# Fitting a minibinder to a bacterial single-stranded DNA-binding protein

How can a small protein cover a surface where oily aromatic rings lie among charged side chains and polar backbone? Burying a ring is generally favorable, but a polar group stripped of water needs a new partner. That was the problem posed by a site spanning helix, strand and loop on the single-stranded DNA-binding protein of Porphyromonas.

Target sequence: MYYNKAILIGFVGADPSVHYSRRGTCQASLRLATSVPGYTKRDGTQIPDRTEWHTVVIFGTLAQFVERWVRKGSHLLVEGEIRYNSYTDRQGQVHARTEIWADKVTFVDRPKQSSGQESASPRPAAEQSVSPSDPSDATSVGDNGISYKSRSNG

Starting minibinder, 64 residues: GVSYEEVVRMAYLLLAANEQLREIVRRQGLSIEQAAEEFAASLSPREMEEFARWFERNYPDLAQ

Predicted complex (target, then binder):
Amino acid sequence: MYYNKAILIGFVGADPSVHYSRRGTCQASLRLATSVPGYTKRDGTQIPDRTEWHTVVIFGTLAQFVERWVRKGSHLLVEGEIRYNSYTDRQGQVHARTEIWADKVTFVDRPKQSSGQESASPRPAAEQSVSPSDPSDATSVGDNGISYKSRSNG
Amino acid sequence: GVSYEEVVRMAYLLLAANEQLREIVRRQGLSIEQAAEEFAASLSPREMEEFARWFERNYPDLAQ
């Protein structure tokens, strides 16, 4: 018997990266930011905000949902298992990577009372890249509108 | 299996229930109905069954 579980609530830092295999199997990858707000200790020591970035990998139909509905700035609850993998960068160097292989992705909605809490909520604002657009992403490359029915069914 | 119309209804409930999703759809100039229909139309029959299972697992209060 074993148990491997990660539970994360955070903000998506860029539109998901989506890949389809030759067989049409969908895989999505996203960067999820979790933040702990800073504070001042009793002795006056200031503890800064801390933001951690998580790589979340999603497969199958959940990945198709992610492709369609998850965007930079999405506020998500993610549950999955922790995987330790490696990847090779464009320069051929191998890097270790911790991934969360998600089996549950839920949008975190605001409380129905939507007062005060929003202004007091901790945000992953350390880099600005969590909410504001990446300059390279500013093209709004999305669906040209014209071709929204162009997905081949098959 | 799960029908296209059932998947449209599930997608509609999900989109309508989530403020973040409503904002995304609104910014794209789509109605919630149009967005749900487009999503469901993008799925194969197998994918529709997987989506329905995922929906019931993640949003049991909206299921049924």

Nothing here was measured experimentally; all structures and effects on binding were computational predictions. A script chose the mutations, and each variant was compared with its parent, the best design up to that point.

## 1. A11→L

With A11→L in its first helix, the binder was predicted to bind far more tightly. The starting design could not be placed reliably on the target, whereas this variant settled with L11 against target W69. Leucine reaches farther than alanine, and plausibly gave the indole ring a nonpolar partner. This variant became the parent.

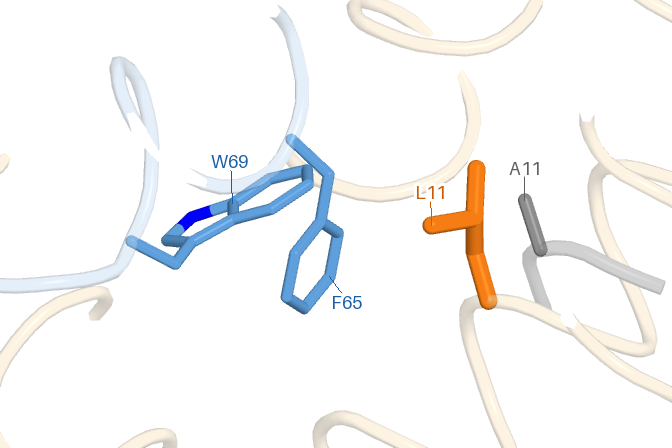
A11→L is shown with the old side chain in gray, the new one in orange, and target F65 and W69 in blue. In every panel, a dashed line is a polar contact in that particular model; the discussion ignores those that don't recur across predictions.

## 2. V25→L

V25→L, in the second helix, decreased predicted affinity. Valine had rested against target W69, but leucine only grazed it. Binder L11 also left that ring, and binder Q28 lost its hydrogen bond to the backbone of target R68. New hydrogen bonds to target D109 apparently did not compensate, and valine stayed.

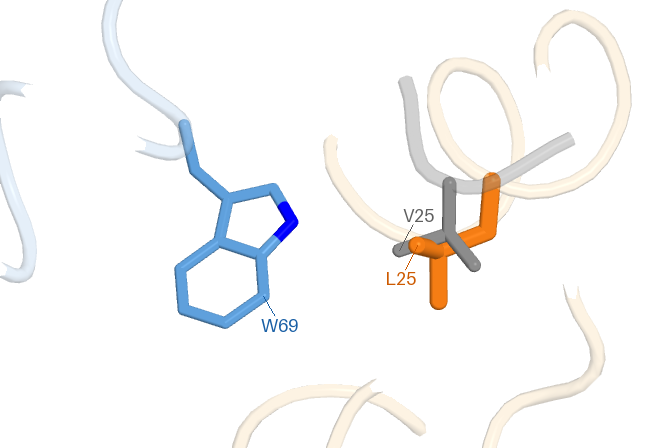
V25→L is shown beside target W69.

## 3. L15→M and E19→G

Pairing L15→M in the first helix with E19→G in the second left predicted binding about the same. Methionine lay against target W69 as leucine had, and glycine gave up only a faint touch on target R110. Each change seemed mild at the interface, and neither was kept.

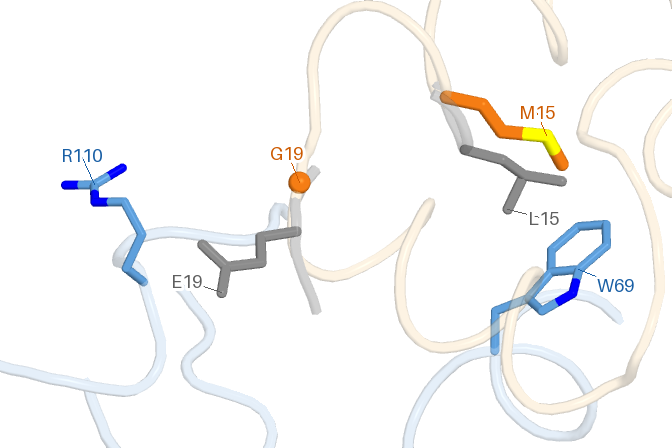
L15→M and E19→G appear with target W69 and R110.

## 4. L43→H

The loop mutation L43→H was predicted to weaken binding. Leucine had packed against target T61; histidine instead formed a hydrogen bond with target Q64. Binder Q28 again let go of the target R68 backbone. An exposed hydrogen bond competes with water, so it may have been poor payment for lost packing. The parent was retained.

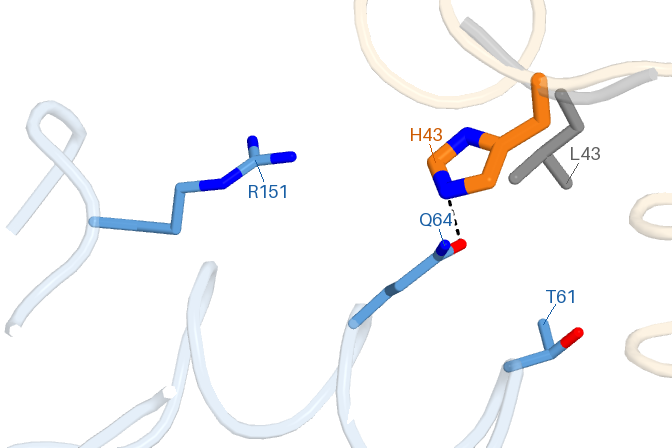
L43→H is drawn with target T61, Q64 and R151.

## 5. N18→M

After N18→M, in the loop following the first helix, predicted affinity was essentially unchanged. Methionine preserved asparagine's contact with target F107 and also reached target D109, which gained hydrogen bonds from the binder's backbone. The contacts did not explain why these additions brought no benefit. N18 remained.

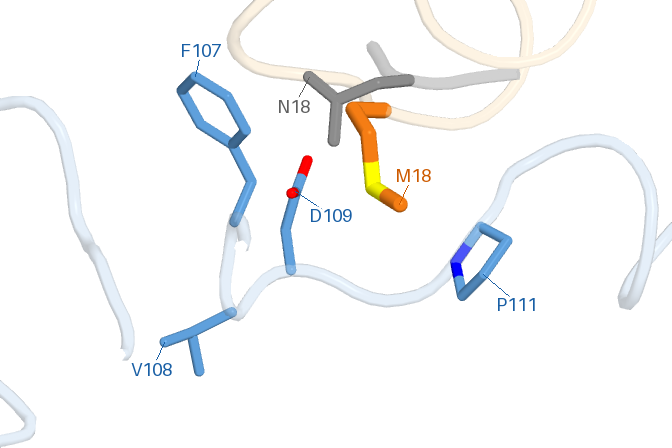
N18→M appears alongside target F107, V108, D109 and P111.

## 6. W54→K

W54→K, in the fourth helix, was predicted to improve binding. Tryptophan had leaned on target L62 and F65, while lysine merely brushed target D103. Elsewhere, however, binder L21 now met target F65, and binder E47 and E50 met target T61. Removing the bulky ring may have let these helices seat better. K54 was carried forward.

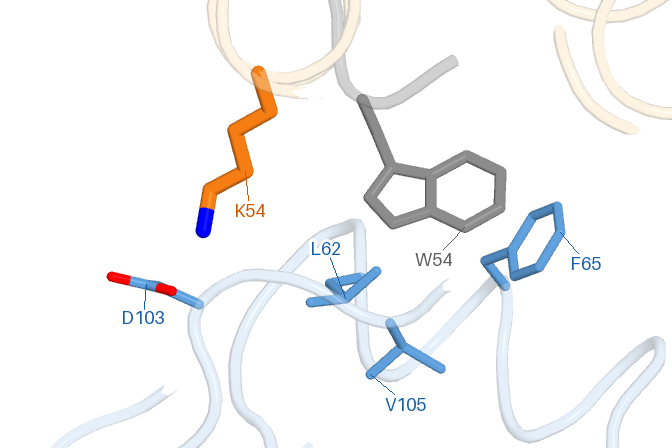
W54→K is shown with target L62, F65, D103 and V105.

## 7. M48→R and R57→L

The variant carrying M48→R and R57→L, both in the fourth helix, ranked higher and became the parent. Position 48 had no lasting target contact either way, and position 57 just exchanged a glancing touch on target D103 for one on K104. The benefit may have been indirect: binder F51 gained packing on target T61, and binder N58 recovered contact with target T106 and a hydrogen bond to the target V105 backbone. Neither mutation could be credited alone.

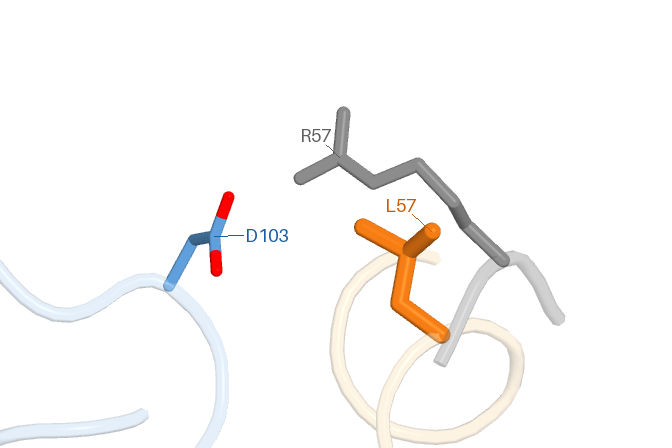
R57→L is drawn near target D103.

## 8. Q20→T

With Q20→T in the second helix, predicted affinity decreased sharply. Glutamine had hydrogen-bonded to the backbone of target H75 while lying against target F107. Threonine made no stable contact, probably because it was too short to span the gap. Binder Q28 also lost its hydrogen bonds to target R68 and W69. The parent kept its glutamine.

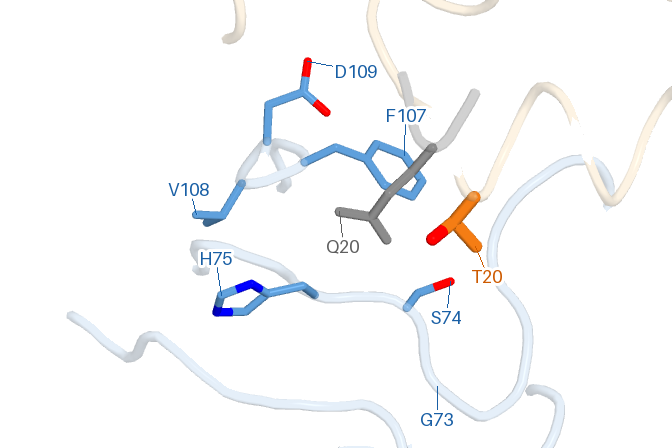
Q20→T appears with target residues including H75, F107 and V108.

## 9. E19→Y, V25→W, E47→S and K54→R

Together, E19→Y and V25→W in the second helix and E47→S and K54→R in the fourth were predicted to impair binding severely. No reliable bound arrangement emerged, so there were no new contacts to inspect. In the parent, V25 had packed against target W69 and E47 had engaged target T61 and Q64, while the other two positions scarcely touched the target. Crowding at 25 or lost reach at 47 was plausible, but unproven. All four mutations were discarded.

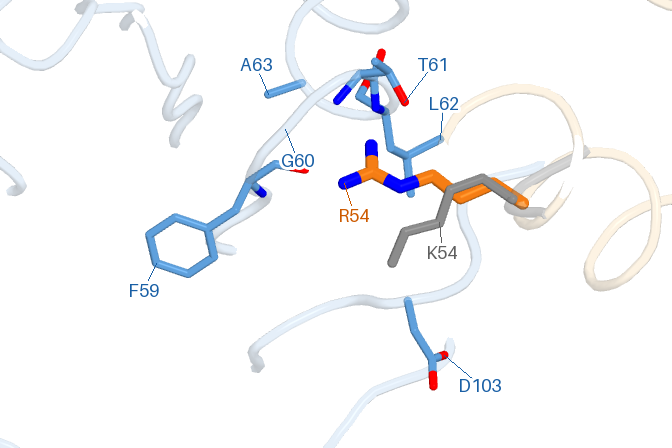
K54→R is shown with the variant laid onto the parent's pose, near target T61, L62 and D103.

## 10. V25→L

Tried again on the newer parent, V25→L ranked far lower and was dropped. This time leucine stayed against target W69, yet binder Q28 lost its hydrogen bonds to that residue and to the target R68 backbone, and binder L21 left target F65. Both leucine variants suggested that compact valine better allowed its neighbors to reach their partners.

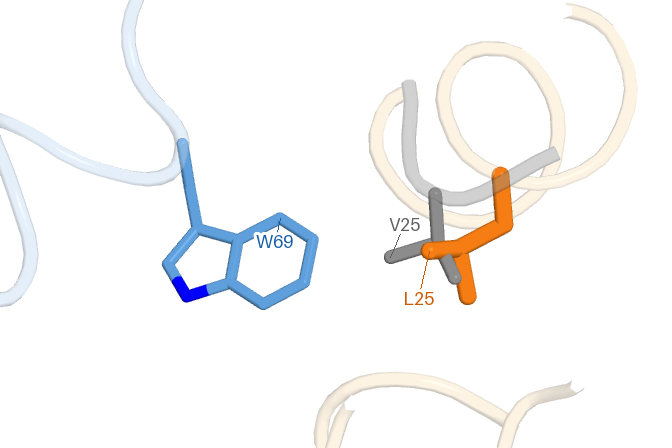
V25→L is drawn next to target W69.

## 11. E47→D

E47→D, in the fourth helix, was predicted to weaken binding greatly. Aspartate kept the charge and the packing against target T61, but lost glutamate's hydrogen bond to target Q64. Binder L21 and Q28 lost contacts too. Being one methylene shorter apparently mattered well beyond this position, and E47 was retained.

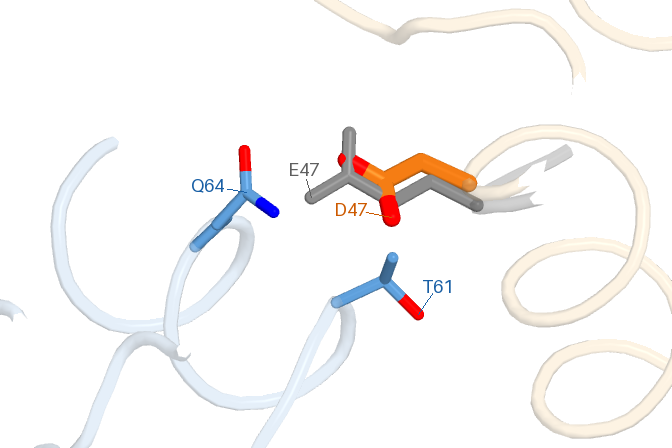
E47→D appears with target T61 and Q64.

## 12. L15→F, S31→T, F51→Y and D61→E

When L15→F, S31→T, F51→Y and D61→E arrived together, predicted affinity increased. In the first helix, F15 took over leucine's contact with target W69. In the fourth, Y51 kept the contact with target T61 and added target F65, to which binder L11 also switched from W69. Binder loop positions 31 and 61 had no consistent target contact before or after. Better aromatic packing was a reasonable explanation, although no mutation was isolated. All four entered the parent.

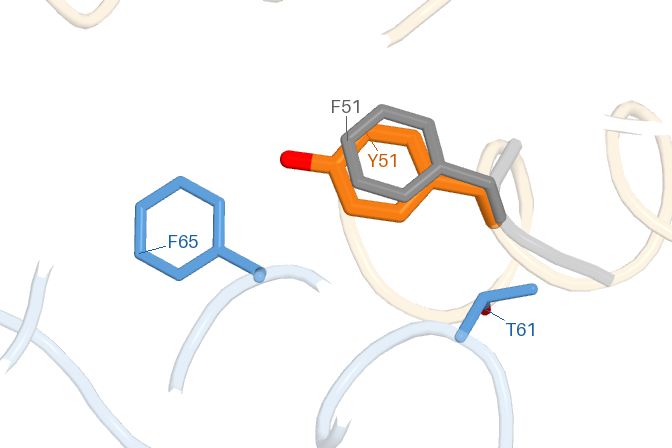
F51→Y is shown with target T61 and F65.

## 13. Y51→S and L57→D

With Y51→S and L57→D in the fourth helix, the binder was predicted to bind far more weakly. Serine hardly reached target T61 and lost target F65. Position 57 traded packing on target D103 for a hydrogen bond from its backbone to target K104. Losing the ring, placing an acid near D103, or both could have been responsible. The parent stood.

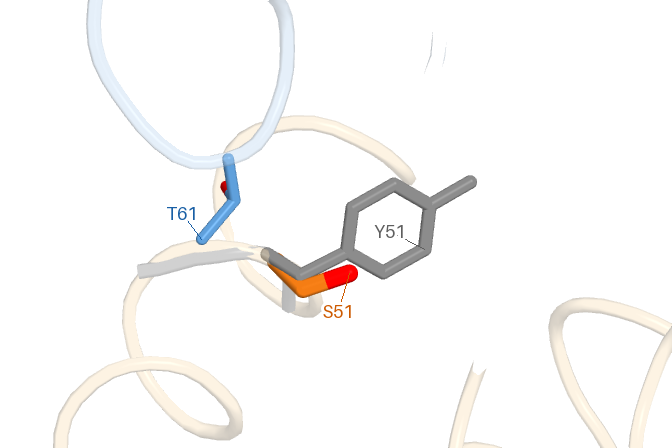
Y51→S appears near target T61, with the parent laid onto the variant's pose.

## 14. E19→P and Y51→F

Combining E19→P with Y51→F produced a large decrease in predicted affinity. Proline packed against target D109, which glutamate had only skimmed. F51 kept target T61 and bonded to it through its own backbone, but lost target F65. Binder Q28 and F39 also lost their hold on target W69. The missing hydroxyl might have mattered, as might proline's constraint on the second helix. Neither mutation was adopted.

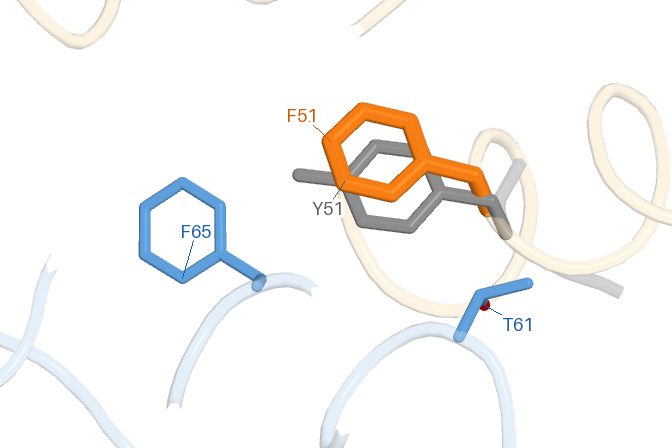
Y51→F is drawn beside target T61 and F65.

## 15. N18→D and E50→D

The pair N18→D and E50→D ranked far lower. Where asparagine had rested on target F107, D18 put a negative charge close to target D109, a likely repulsion. D50 still hydrogen-bonded to target T61, but lacked glutamate's packing and its bond to that residue's backbone. The binder shifted on the target, and either mutation could have contributed. The parent was unchanged.

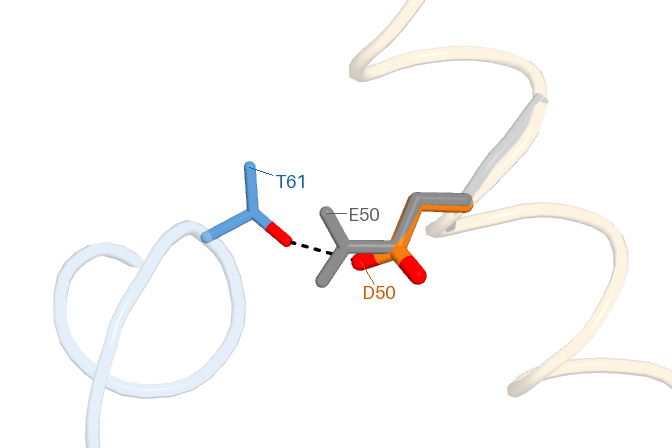
E50→D is shown near target T61, with the parent laid onto the variant's pose.

## 16. L14→F and E19→Y

L14→F in the first helix, joined by E19→Y in the second, was predicted to impair binding. F14 met target F65 as leucine had, and Y19 gained packing and a backbone hydrogen bond with target D109. However, the binder moved, and its Q28 lost the hydrogen bonds to target W69 and the R68 backbone. The larger rings may have won local contacts at the expense of overall fit, and neither was kept.

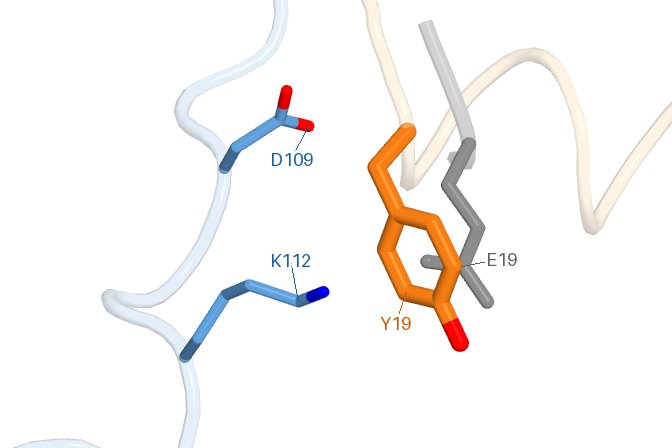
E19→Y appears with target D109 and K112.

## What the predictions favored

The best design was variant 12, predicted to bind far more tightly than the start, with a confidently modelled interface. It carried A11→L, L15→F, S31→T, M48→R, F51→Y, W54→K, R57→L and D61→E.

Final sequence: GVSYEEVVRMLYLLFAANEQLREIVRRQGLTIEQAAEEFAASLSPREREEYARKFELNYPELAQ

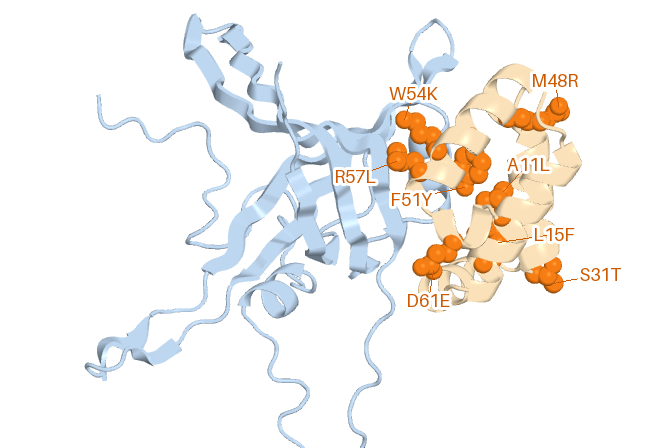
The whole final complex shows the target in pale blue, the binder in pale orange, and side chains that differ from the start as orange spheres.

The predictions favored a fitted, largely nonpolar cover over target F65, W69 and F107. Binder L11, L14, L21, I24 and V25 supplied aliphatic surface, while F15, F39 and Y51 supplied rings. Size had to suit the position: leucine outranked alanine at 11, valine outranked leucine at 25, and lysine outranked bulky tryptophan at 54.

Around that cover, they favored polar side chains with enough reach. Binder Q20 bonded to the backbone of target H75 and V108, binder E47 to target Q64, binder E50 to target T61, and binder N58 to the backbone of target D103 and V105. Binder Q28 was never mutated, but its bonds to target W69 and the R68 backbone repeatedly disappeared in lower-ranked variants.

The predictions argued against shortening binder Q20 or E47 and against enlarging V25. More tentatively, since the mutations came in pairs, they disfavored replacing binder Y51, shortening E50, or adding acids near target D103 and D109. A salt bridge from binder E38 to target R68 was gained only in variants that ranked lower, so a new contact appeared to be worth little if the surrounding fit was disturbed.